# A nanobody against rubrerythrin, mutation by mutation

On a helical face of the bacterial protein rubrerythrin, a lysine stands among leucines, alanines and a phenylalanine. It offers a binder both a charged tip to pair with and a hydrocarbon stem to lean on, and our starting nanobody reaches it with all three CDR loops. Every structure and every effect on binding described here comes from computational prediction, not measurement.

Target sequence: MAKKLEGTQTLGNLMKAFAGESQARMRYTYYASRARKDGYNQIEEIFLETADNERAHAKRFFDAILDGIDEQPKMVNVNADYPVALGDTLFNLKEAAAGEHEEHTILYPGFAKIAKEEGFAGISSIFMNIARVEVEHEERYLAFVDNIIKDRVFKRETAVKWKCRNCGYVHDDLVTPDLCPACAHPKNHFEIKAYNW

Starting nanobody: DVQLVESGGGLVQPGGSLRLSCAASGFTFSLYDMSWFRQAPGKEREFIGAIFSGRGRTYYADSEKGRFTISRDNSKNTLYLQMNSLRPEDTAVYYCAASAIVYPGTPIRVDYWGQGTLVTVSS

Predicted starting complex, target first:
């Protein structure tokens, strides 16, 4: 017989996690908008992709709640803190990285421990597996922090292939062109050419 | 080549004040979060506080009692530590540090360290 969530800390912790992932999703769309304005179209896309990952995590926590409750609708009261921050792209990357860091080092491991103690081994695994994803989110955000602060977004120490995100033109050099030679769009659109096939 | 060079250390009487400077070169100072640490004889290196890039928001260790103030001047690539009401237990080597990011409430990940400057608080 499946153990129910009513009367447990894990019910509230699942709701906190659902709300936190949902909130991060929205914040990351605001950060994406700023990245576009600041001329970082690759970083804009990374924020949007990560926001969509958070949407998937939120659904997983929401489904875990649904599986463990005895009636719907159910009101779940929580007391929690959620960040409000918005600045330029570098500030936003640092804030996003800090949030991801807290999630995988403190928040989700703590929730996983409580879930295990309350007899919810499956939910404990959900928290830990999502925490592993947040490690990857933090690492990617920190890579872009590093690229901005070391002036590596549009130039590198050795020649690399640069791909225009707008039209697909590939440029091989230390630095991006100021304008794409094929489509005349600004260097904002260049990223290092990657292979995932 | 990155350099962080502390200065302004020396001998000061209890109750006195001292201002430390950290001159930075070889990186874009204004974009880094900067920190001060100290190490008393026989003790582990201790975080004092940090100042963030941008508008210069500060963050101090919980143990800090409000006697120290961190500031930065991005036009001079210089980090400052103003120390007031100094006590003999403040005797230590003081280090500046640069980090791509500082996480409040988390051990600081330091990318670059200074060489240190000695502060001695004694009669």
């Amino acid at each position: 017989m499946a153990k129910k969530l009513e009367g447990t800390q894990t019910l509230g912790n699942l709701m906190k996690a659902f709300a936190g992932e949902s909130q991060a999703r929205m914040r990351y769309t605001y950060y994406a908008s700023r990245a576009r304005k600041d001329g970082y179209n690759q970083i804009e896309e990374i924020f949007l992709e990560t926001a969509d990952n958070e949407r998937a995590h939120a659904k997983r926590f929401f489904d875990a709640i649904l599986d463990g409750i005895d009636e719907q609708p159910k009101m779940v009261n929580v007391n929690a803190d959620y960040p409000v921050a918005l600045g330029d792209t570098l500030f936003n990357l640092k804030e996003a990285a800090a949030g991801e860091h807290e999630e995988h080092t403190i928040l989700y491991p703590g929730f996983a421990k409580i879930a295990k103690e309350e007899g919810f081994a499956g939910i404990s695994s959900i928290f830990m597996n999502i925490a592993r994803v947040e490690v990857e989110h933090e690492e990617r955000y920190l890579a872009f922090v590093d690229n901005i602060i070391k002036d590596r977004v549009f130039k590198r120490e050795t020649a690399v292939k640069w791909k225009c995100r707008n039209c697909g033109y590939v440029h091989d050099d230390l630095v991006t062109p100021d304008l794409c030679p094929a489509c005349a769009h600004p260097k904002n659109h260049f990223e290092i050419k990657a292979y995932n096939w | 080549d990155v350099q962080l060079v502390e200065s302004g250390g020396g001998l000061v009487q209890p109750g006195g004040s001292l201002r430390l400077s950290c001159a930075a070169s070889g990186f874009t100072f204004s974009l880094y979060d900067m920190s001060w640490f100290r190490q008393a004889p026989g003790k582990e290196r201790e975080f004092i506080g940090a100042i963030f890039s941008g508008r210069g928001r500060t963050y101090y260790a919980d143990s800090e009692k409000g006697r120290f103030t961190i500031s930065r001047d991005n036009s001079k690539n210089t980090l400052y530590l103003q120390m007031n009401s100094l006590r003999p237990e403040d005797t230590a080597v003081y280090y500046c540090a640069a980090s791509a990011i500082v996480y409040p409430g988390t051990p600081i990940r330091v990318d670059y360290w200074g060489q240190g400057t000695l502060v001695t608080v004694s009669s």

Residues are numbered sequentially along each chain, not by an antibody scheme, which makes the target's lysine K94. The nanobody's D33 forms a salt bridge with it, S53 and the backbones of L31 and A100 hydrogen-bond to it, and I101 rests against it. Each variant mutates the best nanobody so far, called the baseline, and is compared with it.

## S53→F

S53 in CDR2 hydrogen-bonds to the target's K94. Replacing it with phenylalanine brings a gain in predicted affinity, and this variant becomes the baseline.

The hydrogen bond is gone, but the ring lies against the target's L90, F91 and K94. Covering this greasy patch is probably worth more than the small polar contact it replaces.

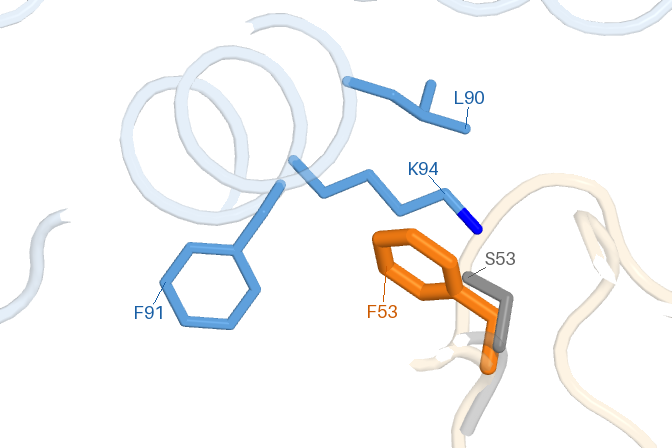
S53→F beside target residues L90, F91 and K94, with the old side chain in gray, the new one in orange and the target's residues in blue. Dashes in these pictures mark polar contacts in a single prediction; the description keeps to bonds found in a majority of the models.

## A100→V

A100 in CDR3 meets the target's K94 through a backbone hydrogen bond. Taken alone, A100→V is predicted to bind less tightly than the baseline, so alanine stays.

Valine keeps that bond and adds contacts with the target's V145 and I149, so the contacts alone don't explain the loss. Its branched side chain may crowd the loop.

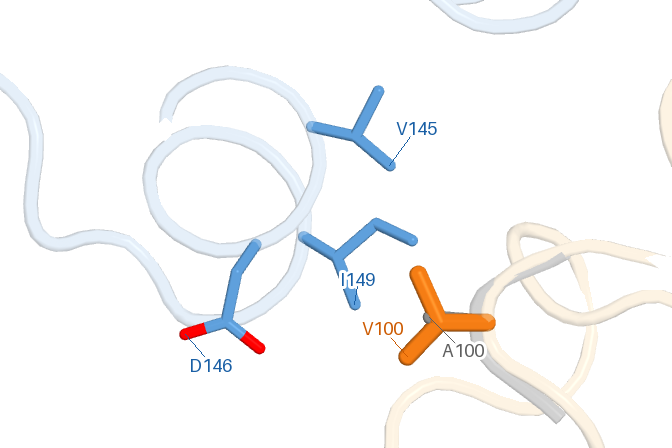
A100→V with target residues V145, D146 and I149.

## A100→S

The same alanine, bonded through its backbone to target K94, now becomes serine. Modelled binding for this variant is about on par with the baseline, which stays as it is.

Serine preserves the backbone bond and adds no contacts. Together with valine, it suggests that small size matters more here than hydrophobicity.

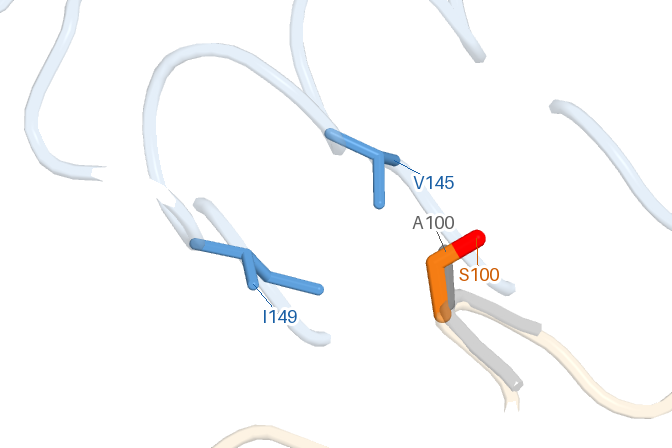
A100→S with target residues V145 and I149.

## L31→M and Y103→F

L31 in CDR1 touches the target's L90 and I149, and its backbone bonds to K94. Y103 in CDR3 lies against the target's A97, A98, H101 and E138, and hydrogen-bonds to E138. For this binder, L31→M with Y103→F is predicted to hinder binding, and neither is kept.

Methionine reproduces leucine's contacts. Phenylalanine keeps the ring's neighbors and adds target L142, while the nanobody's T106 gains a hydrogen bond to target H101. The bond to E138 disappears with the hydroxyl, a plausible cause of the loss, though the two mutations can't be separated.

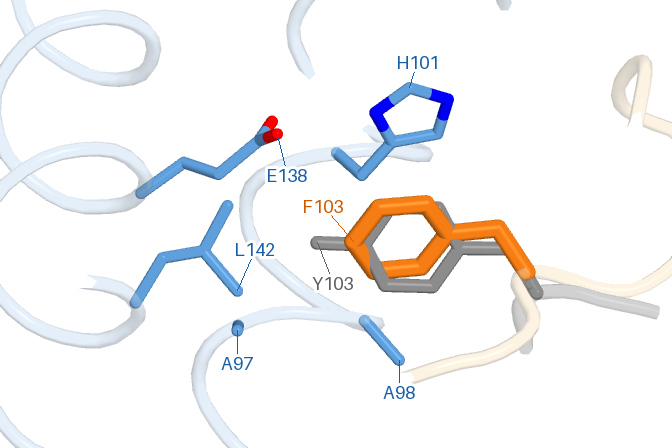
Y103→F with target residues A97, A98, H101, E138 and L142.

## F53→L

The nanobody's F53 covers the target's L90, F91 and K94. Changing it to leucine gives a large loss in predicted affinity, so phenylalanine remains.

No reliable bound arrangement emerges, leaving no contacts to inspect. Hydrophobicity alone seems insufficient: leucine may lack the ring's broad, flat surface while also lacking the hydrogen bond that serine offers.

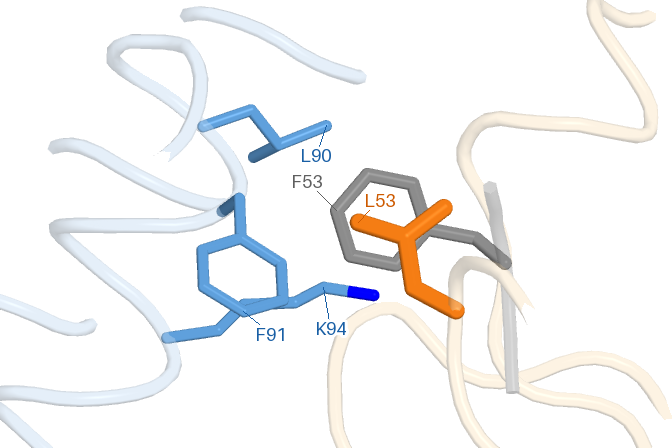
F53→L with target residues L90, F91 and K94.

## Y103→L

The nanobody's Y103 spans the target's A97, A98 and H101 and bonds to E138. On its own, Y103→L is expected to bind far less tightly than the baseline, and it is dropped.

Leucine touches only A98 and H101 on the target. A new salt bridge from nanobody R109 to target D146 does not make up the difference. The shorter side chain probably leaves part of the site unfilled, and it has no way to hydrogen-bond to E138.

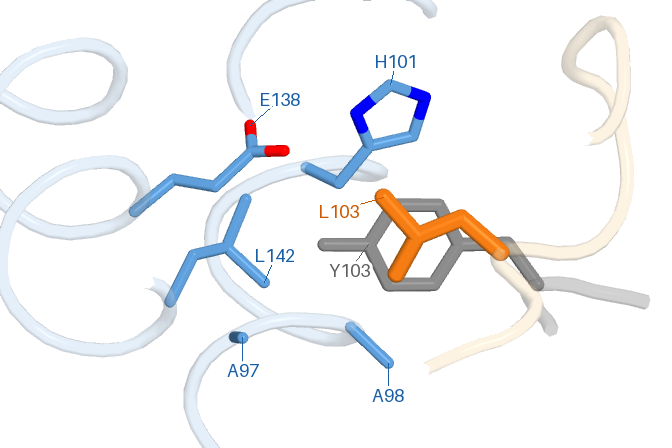
Y103→L with target residues A97, A98, H101, E138 and L142.

## I101→E and Y103→Q

In CDR3, I101 rests on the target's K94 and L142, close to where Y103 meets the target's H101 and E138. This variant makes them glutamate and glutamine, respectively, and its computed binding is far weaker than the baseline's. Both mutations are discarded.

The nanobody can no longer be placed with confidence. A glutamate might in principle pair with K94, but burying a charge beside a leucine is costly, and glutamine gives up the ring. Either change could be responsible.

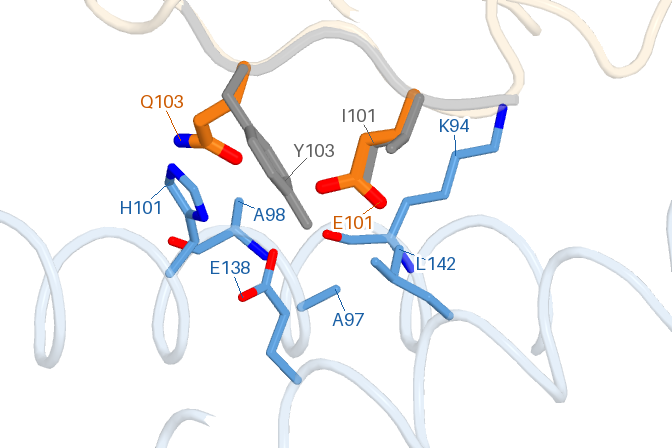
I101→E and Y103→Q laid onto the baseline's pose, with target residues K94, A97, A98, H101, E138 and L142.

## Y103→H

Histidine offers another polar ring in place of the nanobody's Y103, which sits on the target's A97, A98 and H101 and bonds to E138. For this binder, the swap is predicted to hinder binding severely, and tyrosine stays.

The modelled complex is too uncertain to read. One possibility is that the smaller ring cannot cover the alanines and reach the glutamate at once.

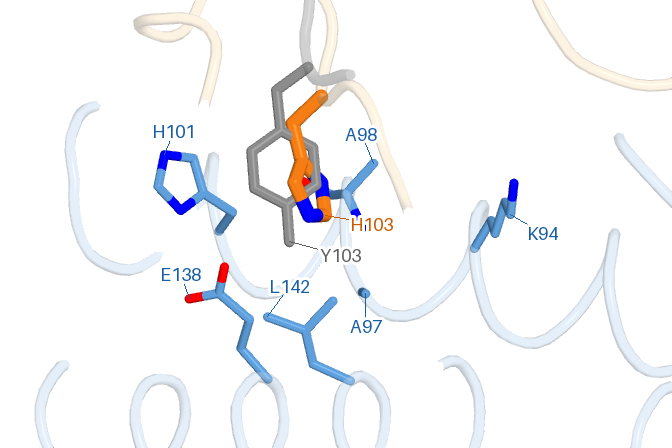
Y103→H laid onto the baseline's pose, with target residues K94, A97, A98, H101, E138 and L142.

## Y103→K

The nanobody's Y103 hydrogen-bonds to an acidic target residue, E138, and this mutation puts a positive charge in its place. The result is a large drop in predicted affinity, leaving the baseline unchanged.

There is no trustworthy structure in which to look for a salt bridge. A flexible, charged chain is probably a poor substitute for a rigid ring over the target's alanines, even with an opposite charge nearby.

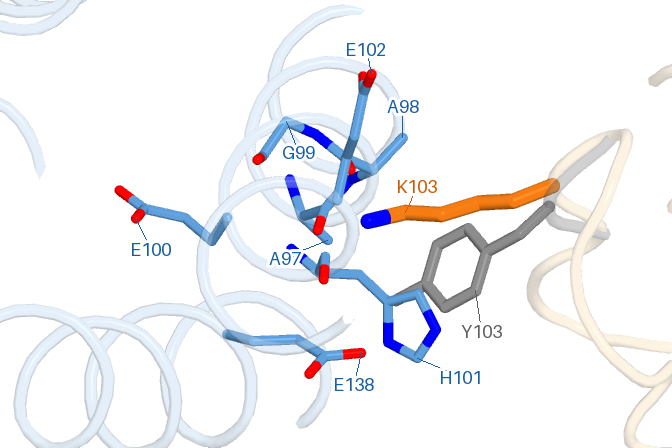
Y103→K laid onto the baseline's pose, with target residues including A97, A98, H101, E102 and E138.

## Y32→Q

Y32 in CDR1 leans on the target's I149. Taken alone, Y32→Q is predicted to bind much less tightly than the baseline and is not carried forward.

The variant finds no convincing position on the target. The modest contact with I149 hardly explains so large an effect, so the ring may also help support the nanobody's own loops.

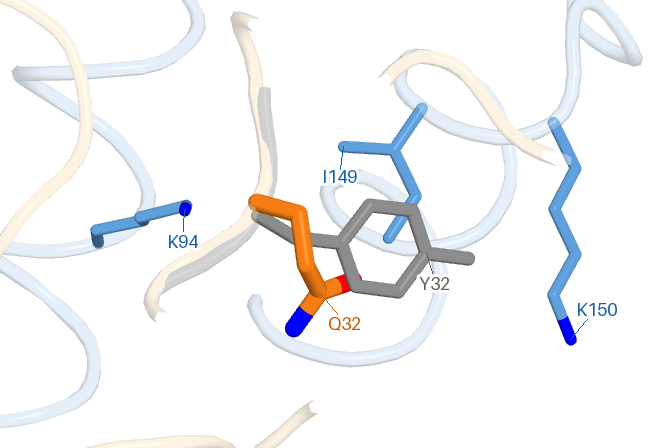
Y32→Q laid onto the baseline's pose, with target residues K94, I149 and K150.

## L31→Q and Y112→D

The nanobody's L31 nestles against the target's L90 and I149, while Y112 in CDR3 only grazes target K150. With glutamine at 31 and aspartate at 112, modelled binding is far weaker than that of the baseline, which stands.

How this variant would sit is unresolved. A polar amide may suit the hydrophobic patch poorly, but losing Y112 could also disturb CDR3, and the pair doesn't tell us which matters.

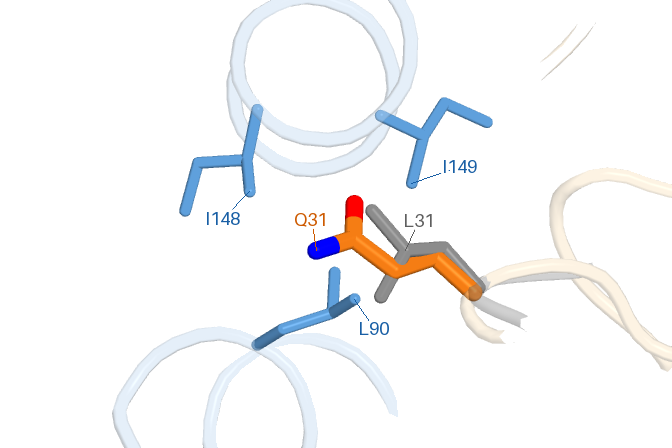
L31→Q laid onto the baseline's pose, with target residues L90, I148 and I149.

## T28→S and L31→I

Both mutations are conservative changes in CDR1, where T28 brushes the target's I149 and L31 contacts its L90 and I149. Together they are predicted to hinder binding greatly, and neither is adopted.

No dependable complex comes out of the prediction. Position 31 is the likelier cause because it is more involved in the interface, though this variant alone cannot establish that.

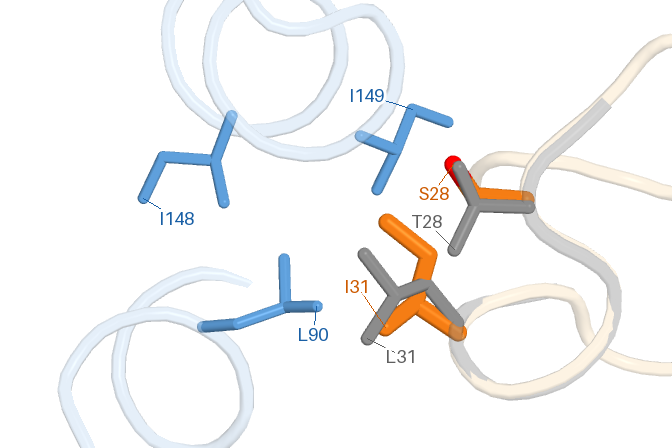
T28→S and L31→I laid onto the baseline's pose, with target residues L90, I148 and I149.

## L31→K and F53→S

The nanobody's L31, against target L90 and I149, becomes lysine, while its F53, against target L90, F91 and K94, reverts to serine. Predicted affinity falls, and the baseline holds.

K31 keeps leucine's contacts, presumably through its hydrocarbon stem, along with the backbone bond to target K94. S53 trades the ring's packing for its original hydrogen bond. Undoing the earlier gain at 53 could account for the loss, so lysine's own effect is unclear.

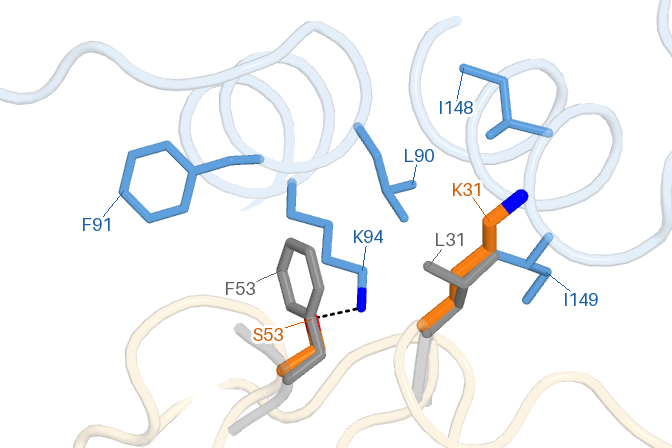
L31→K and F53→S with target residues L90, F91, K94, I148 and I149.

## Y103→S

Serine keeps a hydroxyl at nanobody position 103 but removes the ring that lies on the target's A97, A98, H101 and E138. By itself, Y103→S is expected to bind far more weakly than the baseline, so it is set aside.

The prediction settles on no clear binding mode. Serine's hydroxyl is probably too close to the backbone to reach E138, and little is left to cover the alanines.

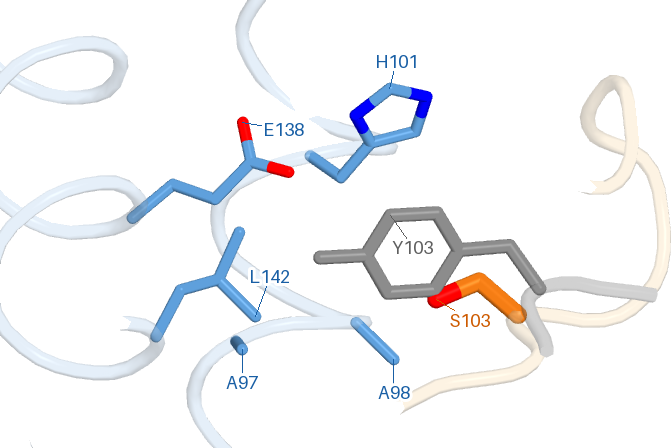
Y103→S laid onto the baseline's pose, with target residues A97, A98, H101, E138 and L142.

## L31→I

The nanobody's L31, the neighbor of target L90 and I149, now becomes isoleucine with T28 left intact. This variant's computed binding is far weaker than the baseline's, and leucine stays.

Its placement is again uncertain, so L31→I is enough to cause a large loss without T28→S. Isoleucine branches right beside the backbone, unlike leucine, methionine and lysine, which all maintain the contacts here. That branch may distort the stretch of loop that bonds to target K94.

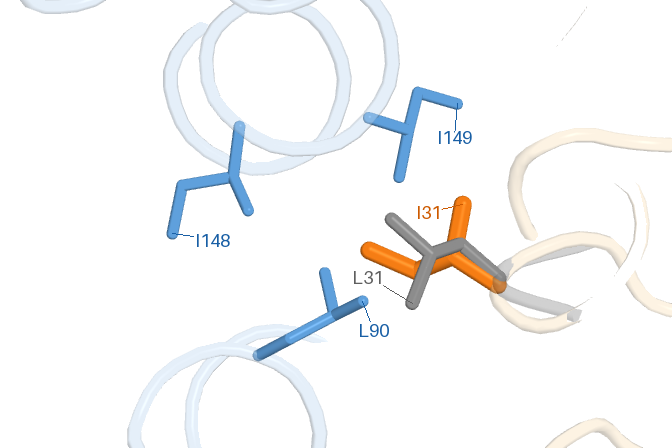
L31→I laid onto the baseline's pose, with target residues L90, I148 and I149.

## F53→Y and T106→R

The nanobody's F53 rests on the target's L90, F91 and K94, while T106 in CDR3 makes only glancing contact with target H101. For this binder, F53→Y with T106→R is predicted to help binding, and both enter the baseline.

Y53 stays on the target's L90 and F91, no longer packs against K94, and now touches and hydrogen-bonds to D88. R106 stretches along the target's H101 and I106, forming a salt bridge with E102 and a hydrogen bond to T105. Both longer side chains seem to find polar partners that were out of reach, so neither can take sole credit.

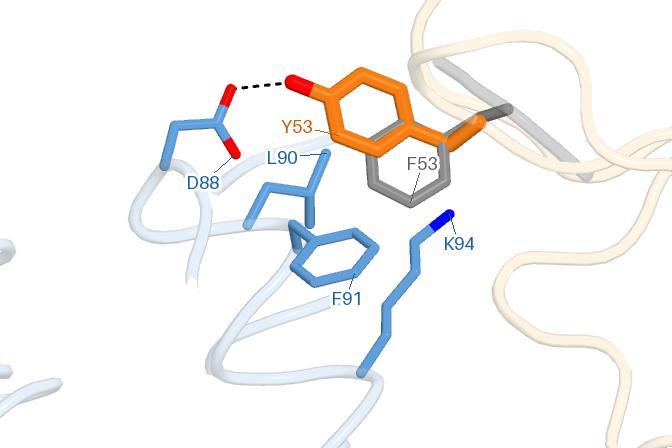
F53→Y with target residues D88, L90, F91 and K94.

## Y53→S

The nanobody's Y53, which covers target L90 and F91 and bonds to D88, returns to serine while R106 remains. This brings a large loss in predicted affinity, so tyrosine is retained.

Serine recovers its hydrogen bond to target K94 but gives up the ring's contacts, and the nanobody's Y103 no longer packs against target E138. The ring at 53 appears important even with R106 present, although this doesn't show how tyrosine compares with phenylalanine.

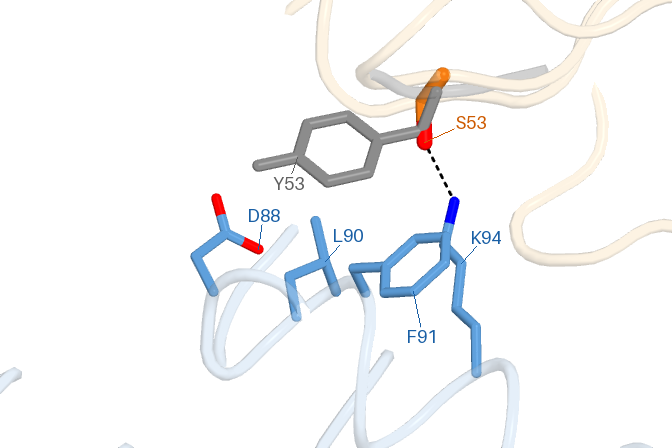
Y53→S with target residues D88, L90, F91 and K94.

## The resulting design: S53→Y and T106→R

The best design carries S53→Y and T106→R, and is predicted to bind far better than the starting nanobody. Its interface is modelled with confidence and also includes a salt bridge from the unmutated R57 in CDR2 to the target's E95.

Final nanobody: DVQLVESGGGLVQPGGSLRLSCAASGFTFSLYDMSWFRQAPGKEREFIGAIFYGRGRTYYADSEKGRFTISRDNSKNTLYLQMNSLRPEDTAVYYCAASAIVYPGRPIRVDYWGQGTLVTVSS

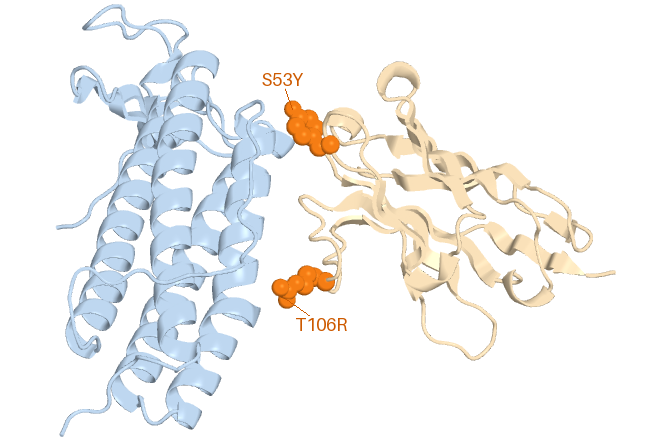
The whole final complex, with the target in pale blue, the nanobody in pale orange and the side chains changed by S53→Y and T106→R as orange spheres.

## What this target wants from a binder

The predictions favor a nanobody that surrounds the target's K94, with a salt bridge from D33, backbone hydrogen bonds from positions 31 and 100, and hydrophobic packing from I101. Around that center they favor aromatic rings. The nanobody's position 53 does well with phenylalanine or tyrosine over target L90 and F91, and tyrosine also reaches D88. Its Y103 covers target A97, A98 and H101 while bonding to E138, and every variant that replaces it fares worse.

In CDR1, the predictions favor keeping L31 and Y32 against the target's I149. In CDR3, they favor a small residue at 100, either alanine or serine. Arginine at 106 extends the interface to the target's E102 and T105, though its benefit is seen only alongside F53→Y.

The changes they disfavor are branching next to the backbone at 31 or 100, leucine or serine at 53, glutamine at 32, and smaller or nonaromatic residues at 103. On this surface, predicted binding seems to depend on the shape and reach of a side chain as much as on its chemical class.